# Fitting a nanobody to glutaredoxin

This site on a Pseudomonadota glutaredoxin places exposed methionine, proline and valine side chains beside positively charged arginines and a lysine. The problem is to cover greasy surface without stranding charges away from water.

Target sequence: MPDIVMYTTAMCPYCVRAKMLLQRKGMKWEEKRIDLDHSLAGEMQQRSNRRTVPQIFIGEHHVGGYDDMAELDAMGQLDPMLGLAPPRVPGDASHTMDASEDAPT

Starting nanobody: QVQLQESGGGLVQAGGSLRLSCTTSGFTFSTGLMSWFRQAPGEEREFVGAILVSDGITDYADSVKGRFTISRDNAKNTFYLQMNSLKTEDTAVYYCAAVELPPGSGYDLNVPYYWGQGTQVTVSS

The two are predicted to dock like this:
């Protein structure tokens, strides 16, 4: 299970959406409330170069905010990052397309 | 004029249930968040849970998950906090709060927040 960290505040609509997305996938996360501990706001800014919430990390990888995570999910790329599916490899997509188009000439 | 008003507080025995209401007036939420907070004597105000107005997605503090449920009745401009399996640790003044989400932004934390006056919940052993 990857370590997931989310920086949030209590009055944050997109934080609620981000939590629900992860919850629907059965994931757990460490929530860092920047409104309760100002040092966490500095930590978030240092790690993400952002002042906004939510900010999501999977391990050391900065996913971004809710919009970034939702885009990854829509593209089928989030589940592999969460350990819920095999990584999408070029062969799966390329195999389908390469078998029809990229035969060696 | 924007107003939030809590009601339904009172005295209840541990293990019991209570339903709080938060009635809104002076605006129509189309996007945004309605939240419940609580504050026990000598403690800081604590997040209890929230509901997104647009699609009803909820979030809860770990201390109340499985025991508390937030719901809404848009026709009455009212949000509810159903509190089950109450514990003495749940004794507090409960506040509802609201924020409207500005167009195109989920991370602008400078928008105005609205707060109710609070309702006392006392859970006896």
């Amino acid at each position: 299970m990857p370590d997931i960290v989310m920086y949030t505040t209590a009055m944050c609509p997109y934080c609620v959406r981000a939590k629900m997305l992860l919850q629907r996938k059965g994931m757990k996360w460490e929530e860092k409330r920047i409104d309760l501990d100002h040092s966490l706001a500095g930590e978030m800014q240092q790690r993400s170069n952002r002042r906004t919430v939510p900010q999501i990390f999977i391990g050391e990888h900065h996913v971004g905010g809710y919009d970034d995570m939702a885009e990854l999910d829509a593209m089928g790329q989030l589940d592999p990052m969460l350990g819920l599916a095999p990584p999408r490899v070029p062969g799966d997509a390329s195999h389908t397309m390469d078998a029809s188009e990229d035969a060696p000439t | 004029q924007v107003q939030l008003q809590e009601s339904g507080g009172g005295l209840v025995q541990a293990g019991g249930s209570l339903r709080l209401s938060c009635t809104t007036s002076g605006f129509t939420f189309s996007t945004g968040l309605m939240s419940w907070f609580r504050q026990a004597p000598g403690e800081e105000r604590e997040f209890v849970g929230a509901i997104l107005v647009s699609d009803g997605i909820t979030d809860y503090a770990d201390s109340v998950k499985g025991r508390f449920t937030i719901s809404r009745d848009n026709a009455k401009n009212t949000f509810y906090l159903q509190m089950n399996s109450l514990k003495t640790e749940d004794t507090a003044v409960y506040y509802c709060a609201a924020v409207e989400l500005p167009p195109g932004s989920g991370y602008d934390l400078n928008v105005p927040y609205y707060w109710g006056q609070g309702t006392q919940v006392t859970v006896s052993s």

All structures, and all verdicts on binding, are computed rather than measured. Each design modifies the baseline, the best binder so far. Numbering is sequential along each chain, and residues belong to the binder unless marked as the target's.

## N110D

Q: Asn110 in CDR3 has no steady target contact. How does N110D alter recognition?

A: Predicted recognition is essentially unchanged, and the baseline stays. Asp110 also finds no partner, which probably explains why its charge matters little here.

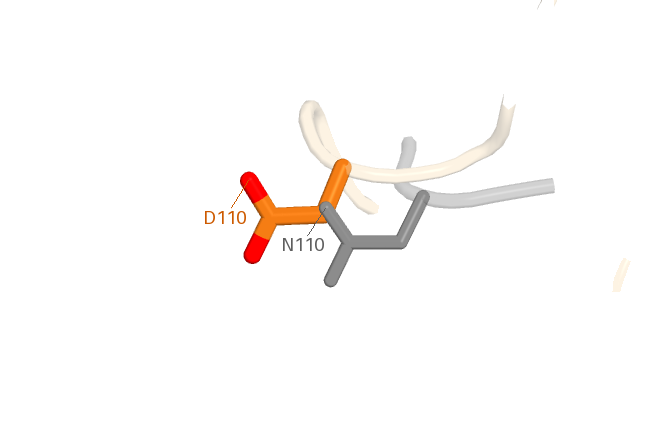
N110D, with no target residue near enough to draw; close-ups show old side chains gray, new ones orange and target residues blue. The close-ups each come from a single predicted structure, whose polar contacts are dashed; the discussion ignores those that don't recur across predictions.

## S54W/A97F/Y113F

Q: Ser54 in CDR2 hydrogen-bonds to target Arg17, while Ala97 and Tyr113 in CDR3 touch target Met11. Is S54W/A97F/Y113F neutral for binding?

A: No, it is predicted to be highly detrimental. No reliable pose emerges. Crowding around target Met11 or losing the hydrogen bond could be responsible, but the swaps cannot be separated.

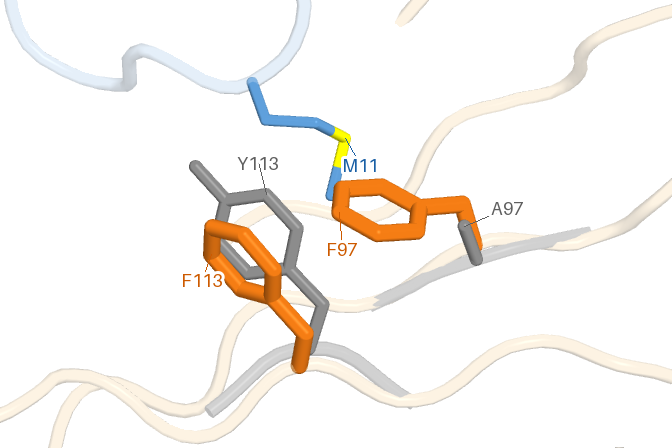
Y113F and A97F beside target Met11, overlaid on the baseline pose.

## L33W

Q: Leu33 in CDR1 rests against target Met11 and Pro13. How would you characterise the impact of L33W on the bound state?

A: The modelled bound state is greatly destabilised. The binder cannot be placed with confidence, suggesting that the indole ring is too large for this spot.

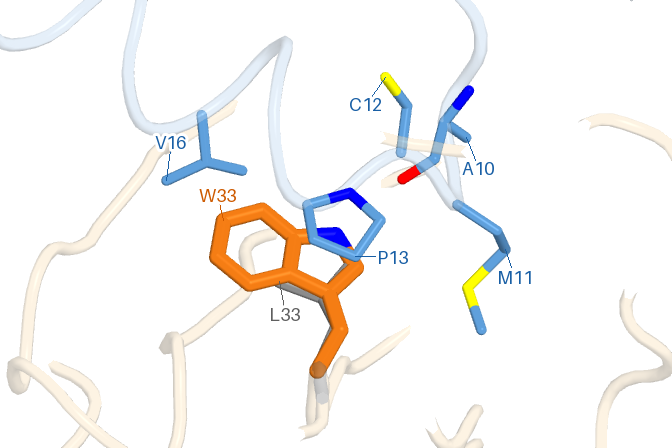
L33W overlaid on the baseline pose, with target Ala10, Met11, Cys12, Pro13 and Val16.

## D59W/L109M

Q: Asp59 in CDR2 touches target Val16 and forms a salt bridge with target Lys19; Leu109 in CDR3 grazes target Thr9 and Val53. Does D59W/L109M weaken or strengthen the grip?

A: It weakens the predicted grip and leaves the pose uncertain. Tryptophan cannot keep the salt bridge, a plausible cost, though Met109 may contribute.

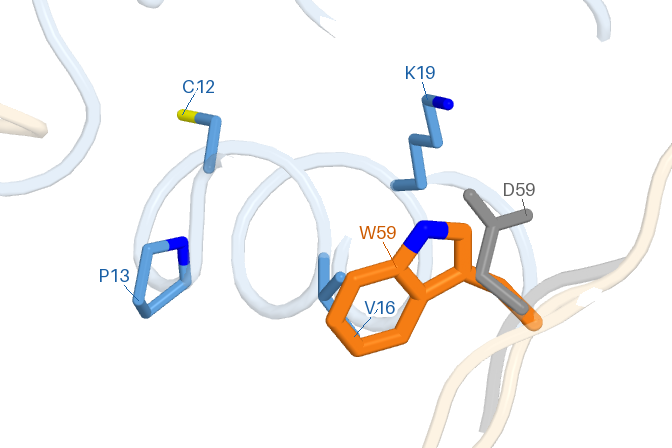
D59W overlaid on the baseline pose, with target Cys12, Pro13, Val16 and Lys19.

## S54E/Y113E

Q: Ser54 hydrogen-bonds to target Arg17, and Tyr113 lies against target Met11. How does S54E/Y113E alter recognition?

A: Predicted recognition improves greatly, making this the baseline. Glu54 forms a salt bridge with target Arg17, and Glu113 still touches target Met11. Tyr107 gains contact with target Thr9, and Leu109 with target Asp35. Charge pairing is a likely benefit, although neither swap is tested alone.

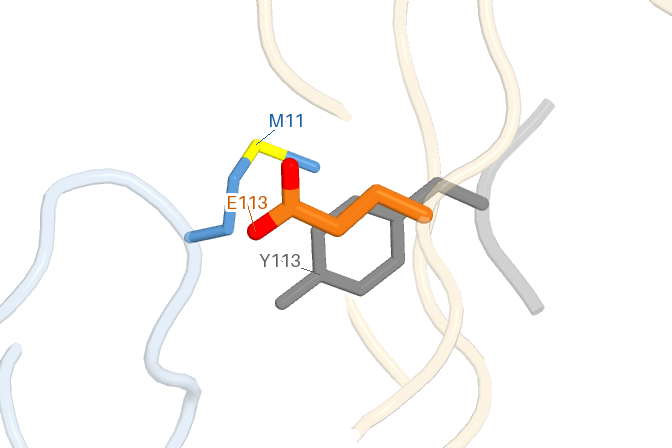
Y113E beside target Met11.

## V99T

Q: Val99 in CDR3 contacts target Met11 and Pro13. Is V99T a neutral change?

A: No, computed binding suffers badly, and no dependable pose remains. Threonine has nearly the same shape but replaces a methyl with a hydroxyl, which is probably costly to bury against nonpolar side chains.

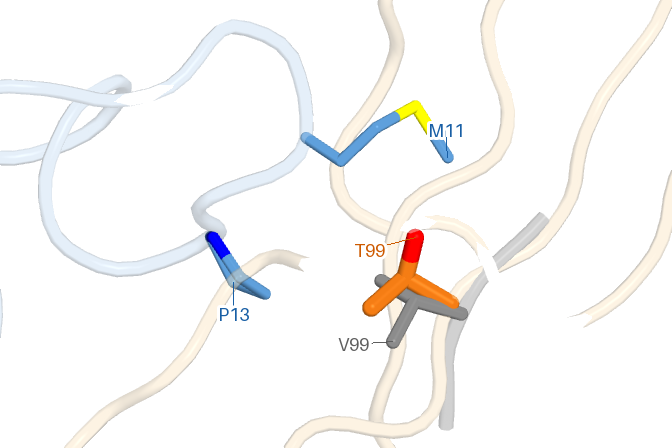
V99T overlaid on the baseline pose, with target Met11 and Pro13.

## L33V

Q: Leu33 sits against target Met11 and Pro13. What does L33V do to the bound state?

A: It sharply destabilises the modelled complex, leaving the pose unresolved. Valine is hydrophobic but shorter and may not reach. Together with the tryptophan result, this suggests a narrow tolerance for size and shape.

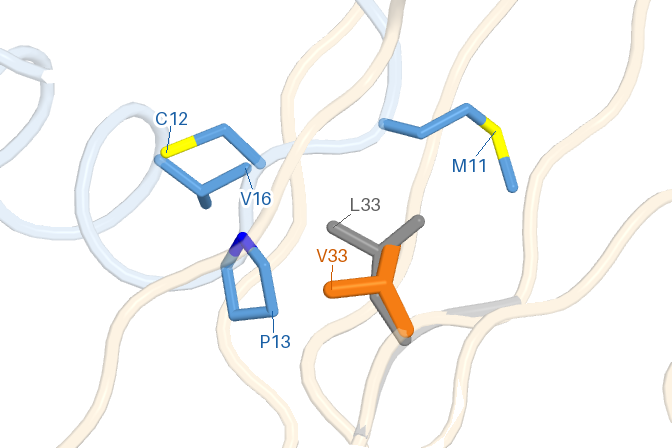
L33V overlaid on the baseline pose, with target Met11, Cys12, Pro13 and Val16.

## D108E

Q: Asp108 in CDR3 touches target Thr52. Does D108E loosen or tighten the grip?

A: It loosens the predicted grip. Glu108 has no steady contact, Tyr107 loses target Thr9, and Leu109 loses target Asp35. Since the charge is unchanged, the extra methylene may be unsettling the loop.

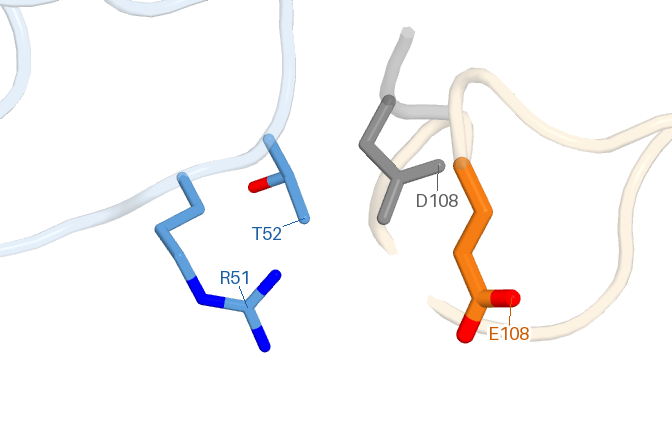
D108E with target Arg51 and Thr52.

## L52V/S105A/N110D

Q: Leu52 in CDR2 contacts target Pro13, Val16 and Arg17; Ser105 in CDR3 brushes target Tyr14; Asn110 has no steady partner. How does L52V/S105A/N110D alter recognition?

A: Predicted recognition improves, and all three swaps enter the baseline. Val52 touches target Val16, Ala105 still brushes target Tyr14, and both Asp110 and Asp108 form salt bridges with target Arg51. These pairs may explain the gain, but N110D alone is neutral in the starting design, so any benefit from it seems to depend on other swaps.

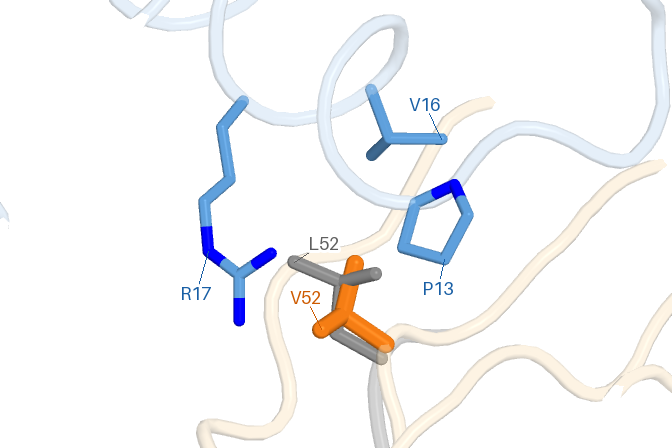
L52V with target Pro13, Val16 and Arg17.

## I57L

Q: Ile57 in CDR2 leans on target Met20. Is I57L neutral for binding?

A: Yes, it is predicted to be about neutral, and the baseline stays. Leu57 touches target Arg17 as well as Met20, while Asp108 loses some packing against target Arg51. The two isomers appear to serve similarly.

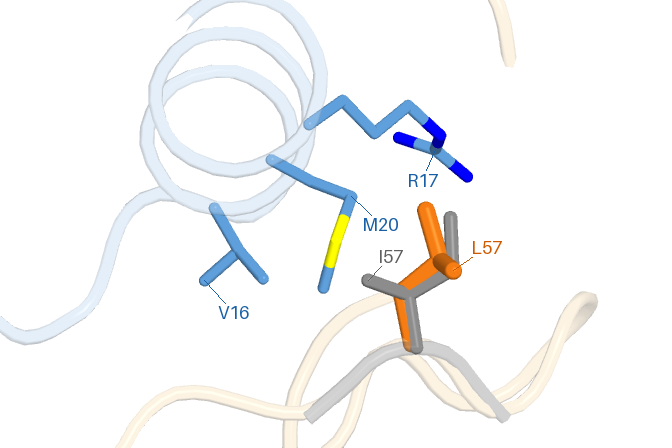
I57L with target Val16, Arg17 and Met20.

## E100D/G106P

Q: In CDR3, Glu100 has no steady target contact and Gly106 skims target Thr52. How does E100D/G106P affect the bound state?

A: Its computed stability is essentially unaltered, and neither swap is kept. Asp100 remains without a partner, while Pro106 settles against target Thr52. An added contact need not bring a net gain.

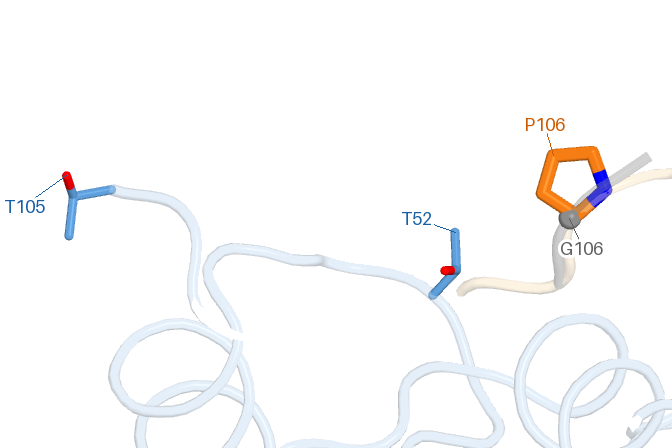
G106P with target Thr52 and Thr105.

## P112K

Q: Pro112 in CDR3 makes no lasting contact with the target. Does P112K weaken or strengthen the grip?

A: It strengthens the predicted grip and joins the baseline. Lys112 makes no lasting contact either, so the contacts do not explain the gain.

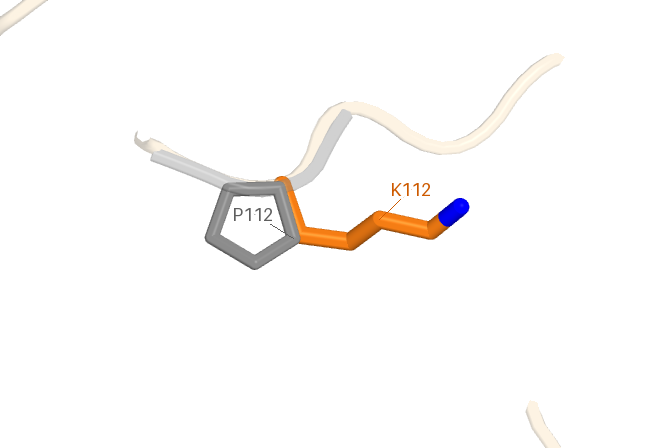
P112K, with no target residue close enough to show.

## G32L/E54Y

Q: Gly32 in CDR1 grazes target Pro13, and Glu54 pairs with target Arg17. How does G32L/E54Y alter recognition?

A: Predicted recognition worsens greatly. Leu32 has no steady contact, and Tyr54 only brushes target Tyr14. The binder shifts: framework Phe47 meets target Val16 and Met20, and Asp59 pairs with target Arg17, while Leu33, Phe37 and Val52 lose target Met11, Ala10 and Pro13, respectively. Lost charge or added bulk could drive the move.

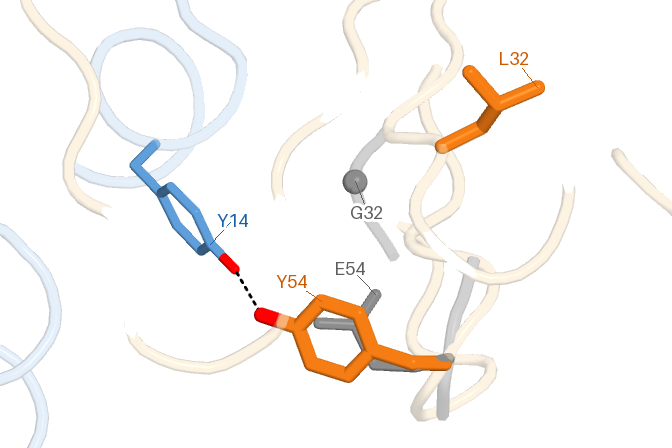
E54Y and G32L with target Tyr14, the old binder overlaid on the new pose.

## L33M/S35Y/A105L

Q: Leu33 contacts target Met11 and Pro13, Ser35 in CDR1 skims target Met11, and the Ala105 backbone hydrogen-bonds to target Tyr14. Is L33M/S35Y/A105L a neutral change?

A: No, it is expected to harm binding severely, and it yields no trustworthy pose. Tyrosine may overfill the space around target Met11, though any of the three swaps could be responsible.

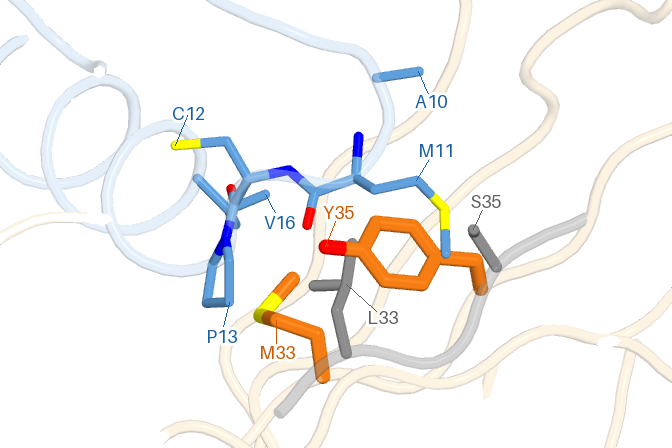
L33M and S35Y with target Ala10, Met11, Cys12, Pro13 and Val16.

## V52E

Q: In the baseline, Val52 covers target Pro13 and Val16. How would you characterise the impact of V52E on the bound state?

A: The modelled bound state is strongly destabilised. Glu52 forms a salt bridge with target Arg17 but gives up both nonpolar contacts. With Glu54 and Asp55 already at that arginine, a third acid probably cannot repay the lost packing.

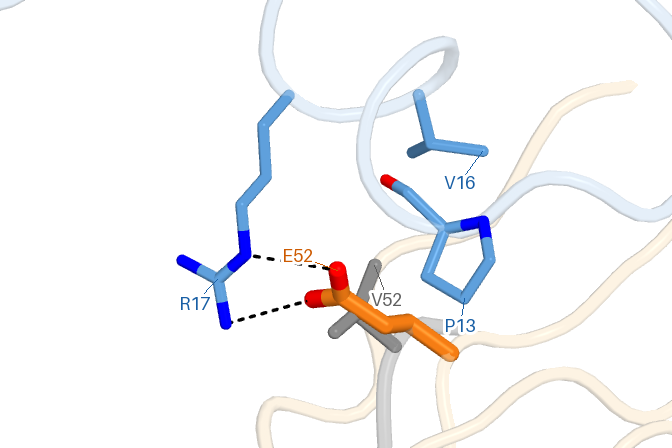
V52E with target Pro13, Val16 and Arg17.

## V52M/D108Y

Q: Val52 touches target Pro13 and Val16; Asp108 lies against target Arg51 and Thr52, pairing with the arginine. Does V52M/D108Y loosen or tighten the grip?

A: It greatly loosens the predicted grip. Met52 adds contact with target Arg17, and Leu33 with target Cys12, but Tyr108 keeps only target Thr52. The backbone hydrogen bonds from Ala105 to target Tyr14 and from Tyr107 to target Val53 disappear, and Leu109 loses target Asp35. Disruption of CDR3 is a likely cause, though neither swap is isolated.

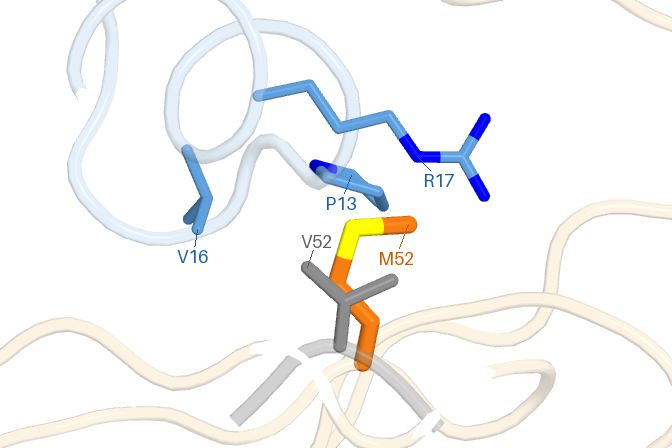
V52M with target Pro13, Val16 and Arg17.

## I57L/E113Q

Q: Ile57 touches target Met20, and Glu113 touches target Met11. How does I57L/E113Q alter recognition?

A: Predicted recognition improves, and this design becomes the baseline. Leu57 adds target Arg17, while Gln113 keeps target Met11. The earlier neutral result for I57L hints that an uncharged amide suits the methionine's surroundings better than a carboxylate, but E113Q is not tested alone.

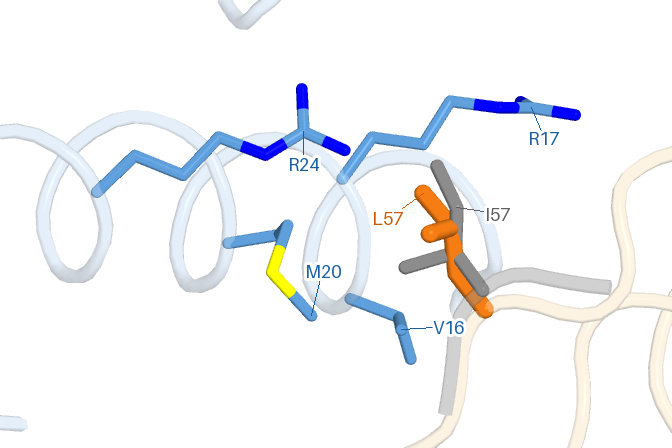
I57L with target Val16, Arg17, Met20 and Arg24.

## L57I/G106P/D108T

Q: Leu57 contacts target Arg17 and Met20; Gly106 grazes target Tyr14 and Thr52; Asp108 pairs with target Arg51 and touches target Thr52. Is L57I/G106P/D108T neutral for binding?

A: Yes, computed binding is about the same, and the baseline stays. Ile57 contacts target Val16 and Met20, Pro106 remains peripheral, and Thr108 keeps target Thr52. Both salt bridges to target Arg51 vanish and Phe47 loses target Ala10, while Tyr107 gains target Tyr14. Those bridges may be dispensable, or their loss may be offset.

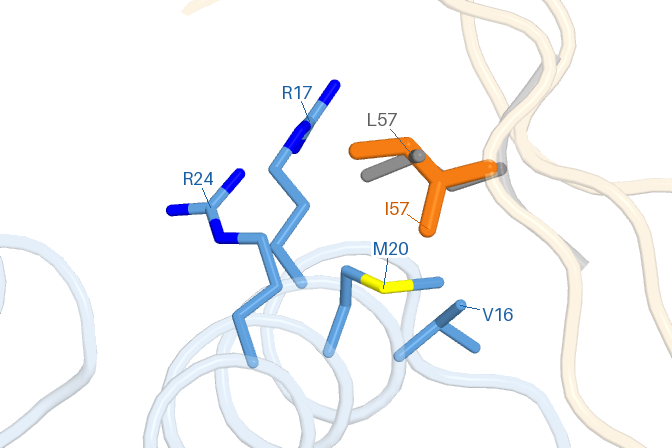
L57I with target Val16, Arg17, Met20 and Arg24.

## L33M/E54W

Q: Leu33 rests on target Met11 and Pro13, and Glu54 pairs with target Arg17. What does L33M/E54W do to the bound state?

A: It greatly destabilises the modelled complex. Met33 adds target Cys12, Trp54 spreads over target Pro13, Tyr14 and Arg17, and Tyr107 gains target Tyr14. However, the salt bridge is gone, Ser35 loses target Met11, and Leu101 loses target Pro13 and Tyr14. The new contacts seem to displace more useful ones.

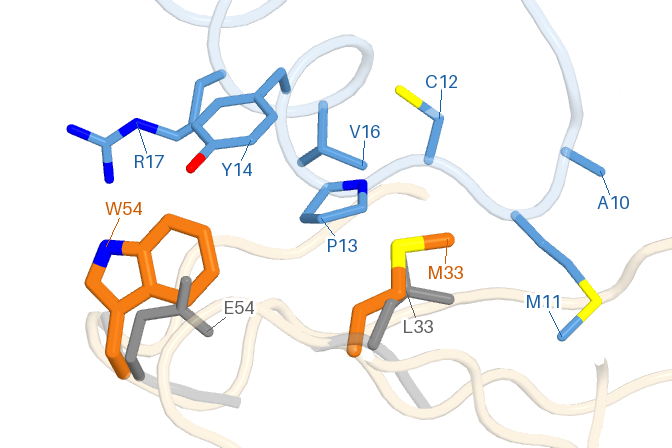
L33M and E54W with target Ala10, Met11, Cys12, Pro13, Tyr14, Val16 and Arg17.

## What this target wants

The best design carries L52V/S54E/I57L/S105A/N110D/P112K/Y113Q and is predicted to bind far better than the starting nanobody.

Final sequence: QVQLQESGGGLVQAGGSLRLSCTTSGFTFSTGLMSWFRQAPGEEREFVGAIVVEDGLTDYADSVKGRFTISRDNAKNTFYLQMNSLKTEDTAVYYCAAVELPPGAGYDLDVKQYWGQGTQVTVSS

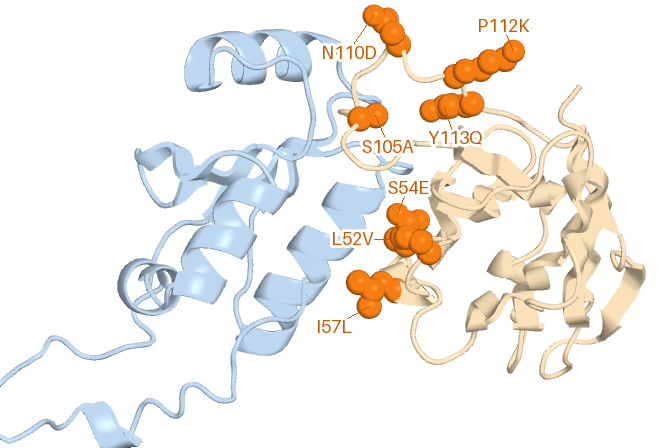
The final complex, with the target pale blue, the binder pale orange and side chains that differ from the start as orange spheres.

The predictions favour a snug, largely nonpolar seat for target Met11 and Pro13, built from Leu33, Phe37, Ala97, Val99, Leu101 and Tyr107, with Ser35 and Gln113 alongside. They also favour aliphatic side chains in CDR2: valine at 52 over target Pro13 and Val16, and leucine or isoleucine at 57 against target Met20.

Around this patch, they favour acids at 54 and 55 for target Arg17 and at 59 for target Lys19, along with a CDR3 that keeps its backbone hydrogen bonds to target Tyr14 and Val53. The salt bridges to target Arg51 look less essential, and Lys112 helps predicted binding without a steady contact.

The predictions argue against resizing Leu33, adding polarity at 99 or charge at 52, and lengthening Asp108. They also disfavour every design with an aromatic at 35, 54, 59 or 97, although each of those carries other swaps.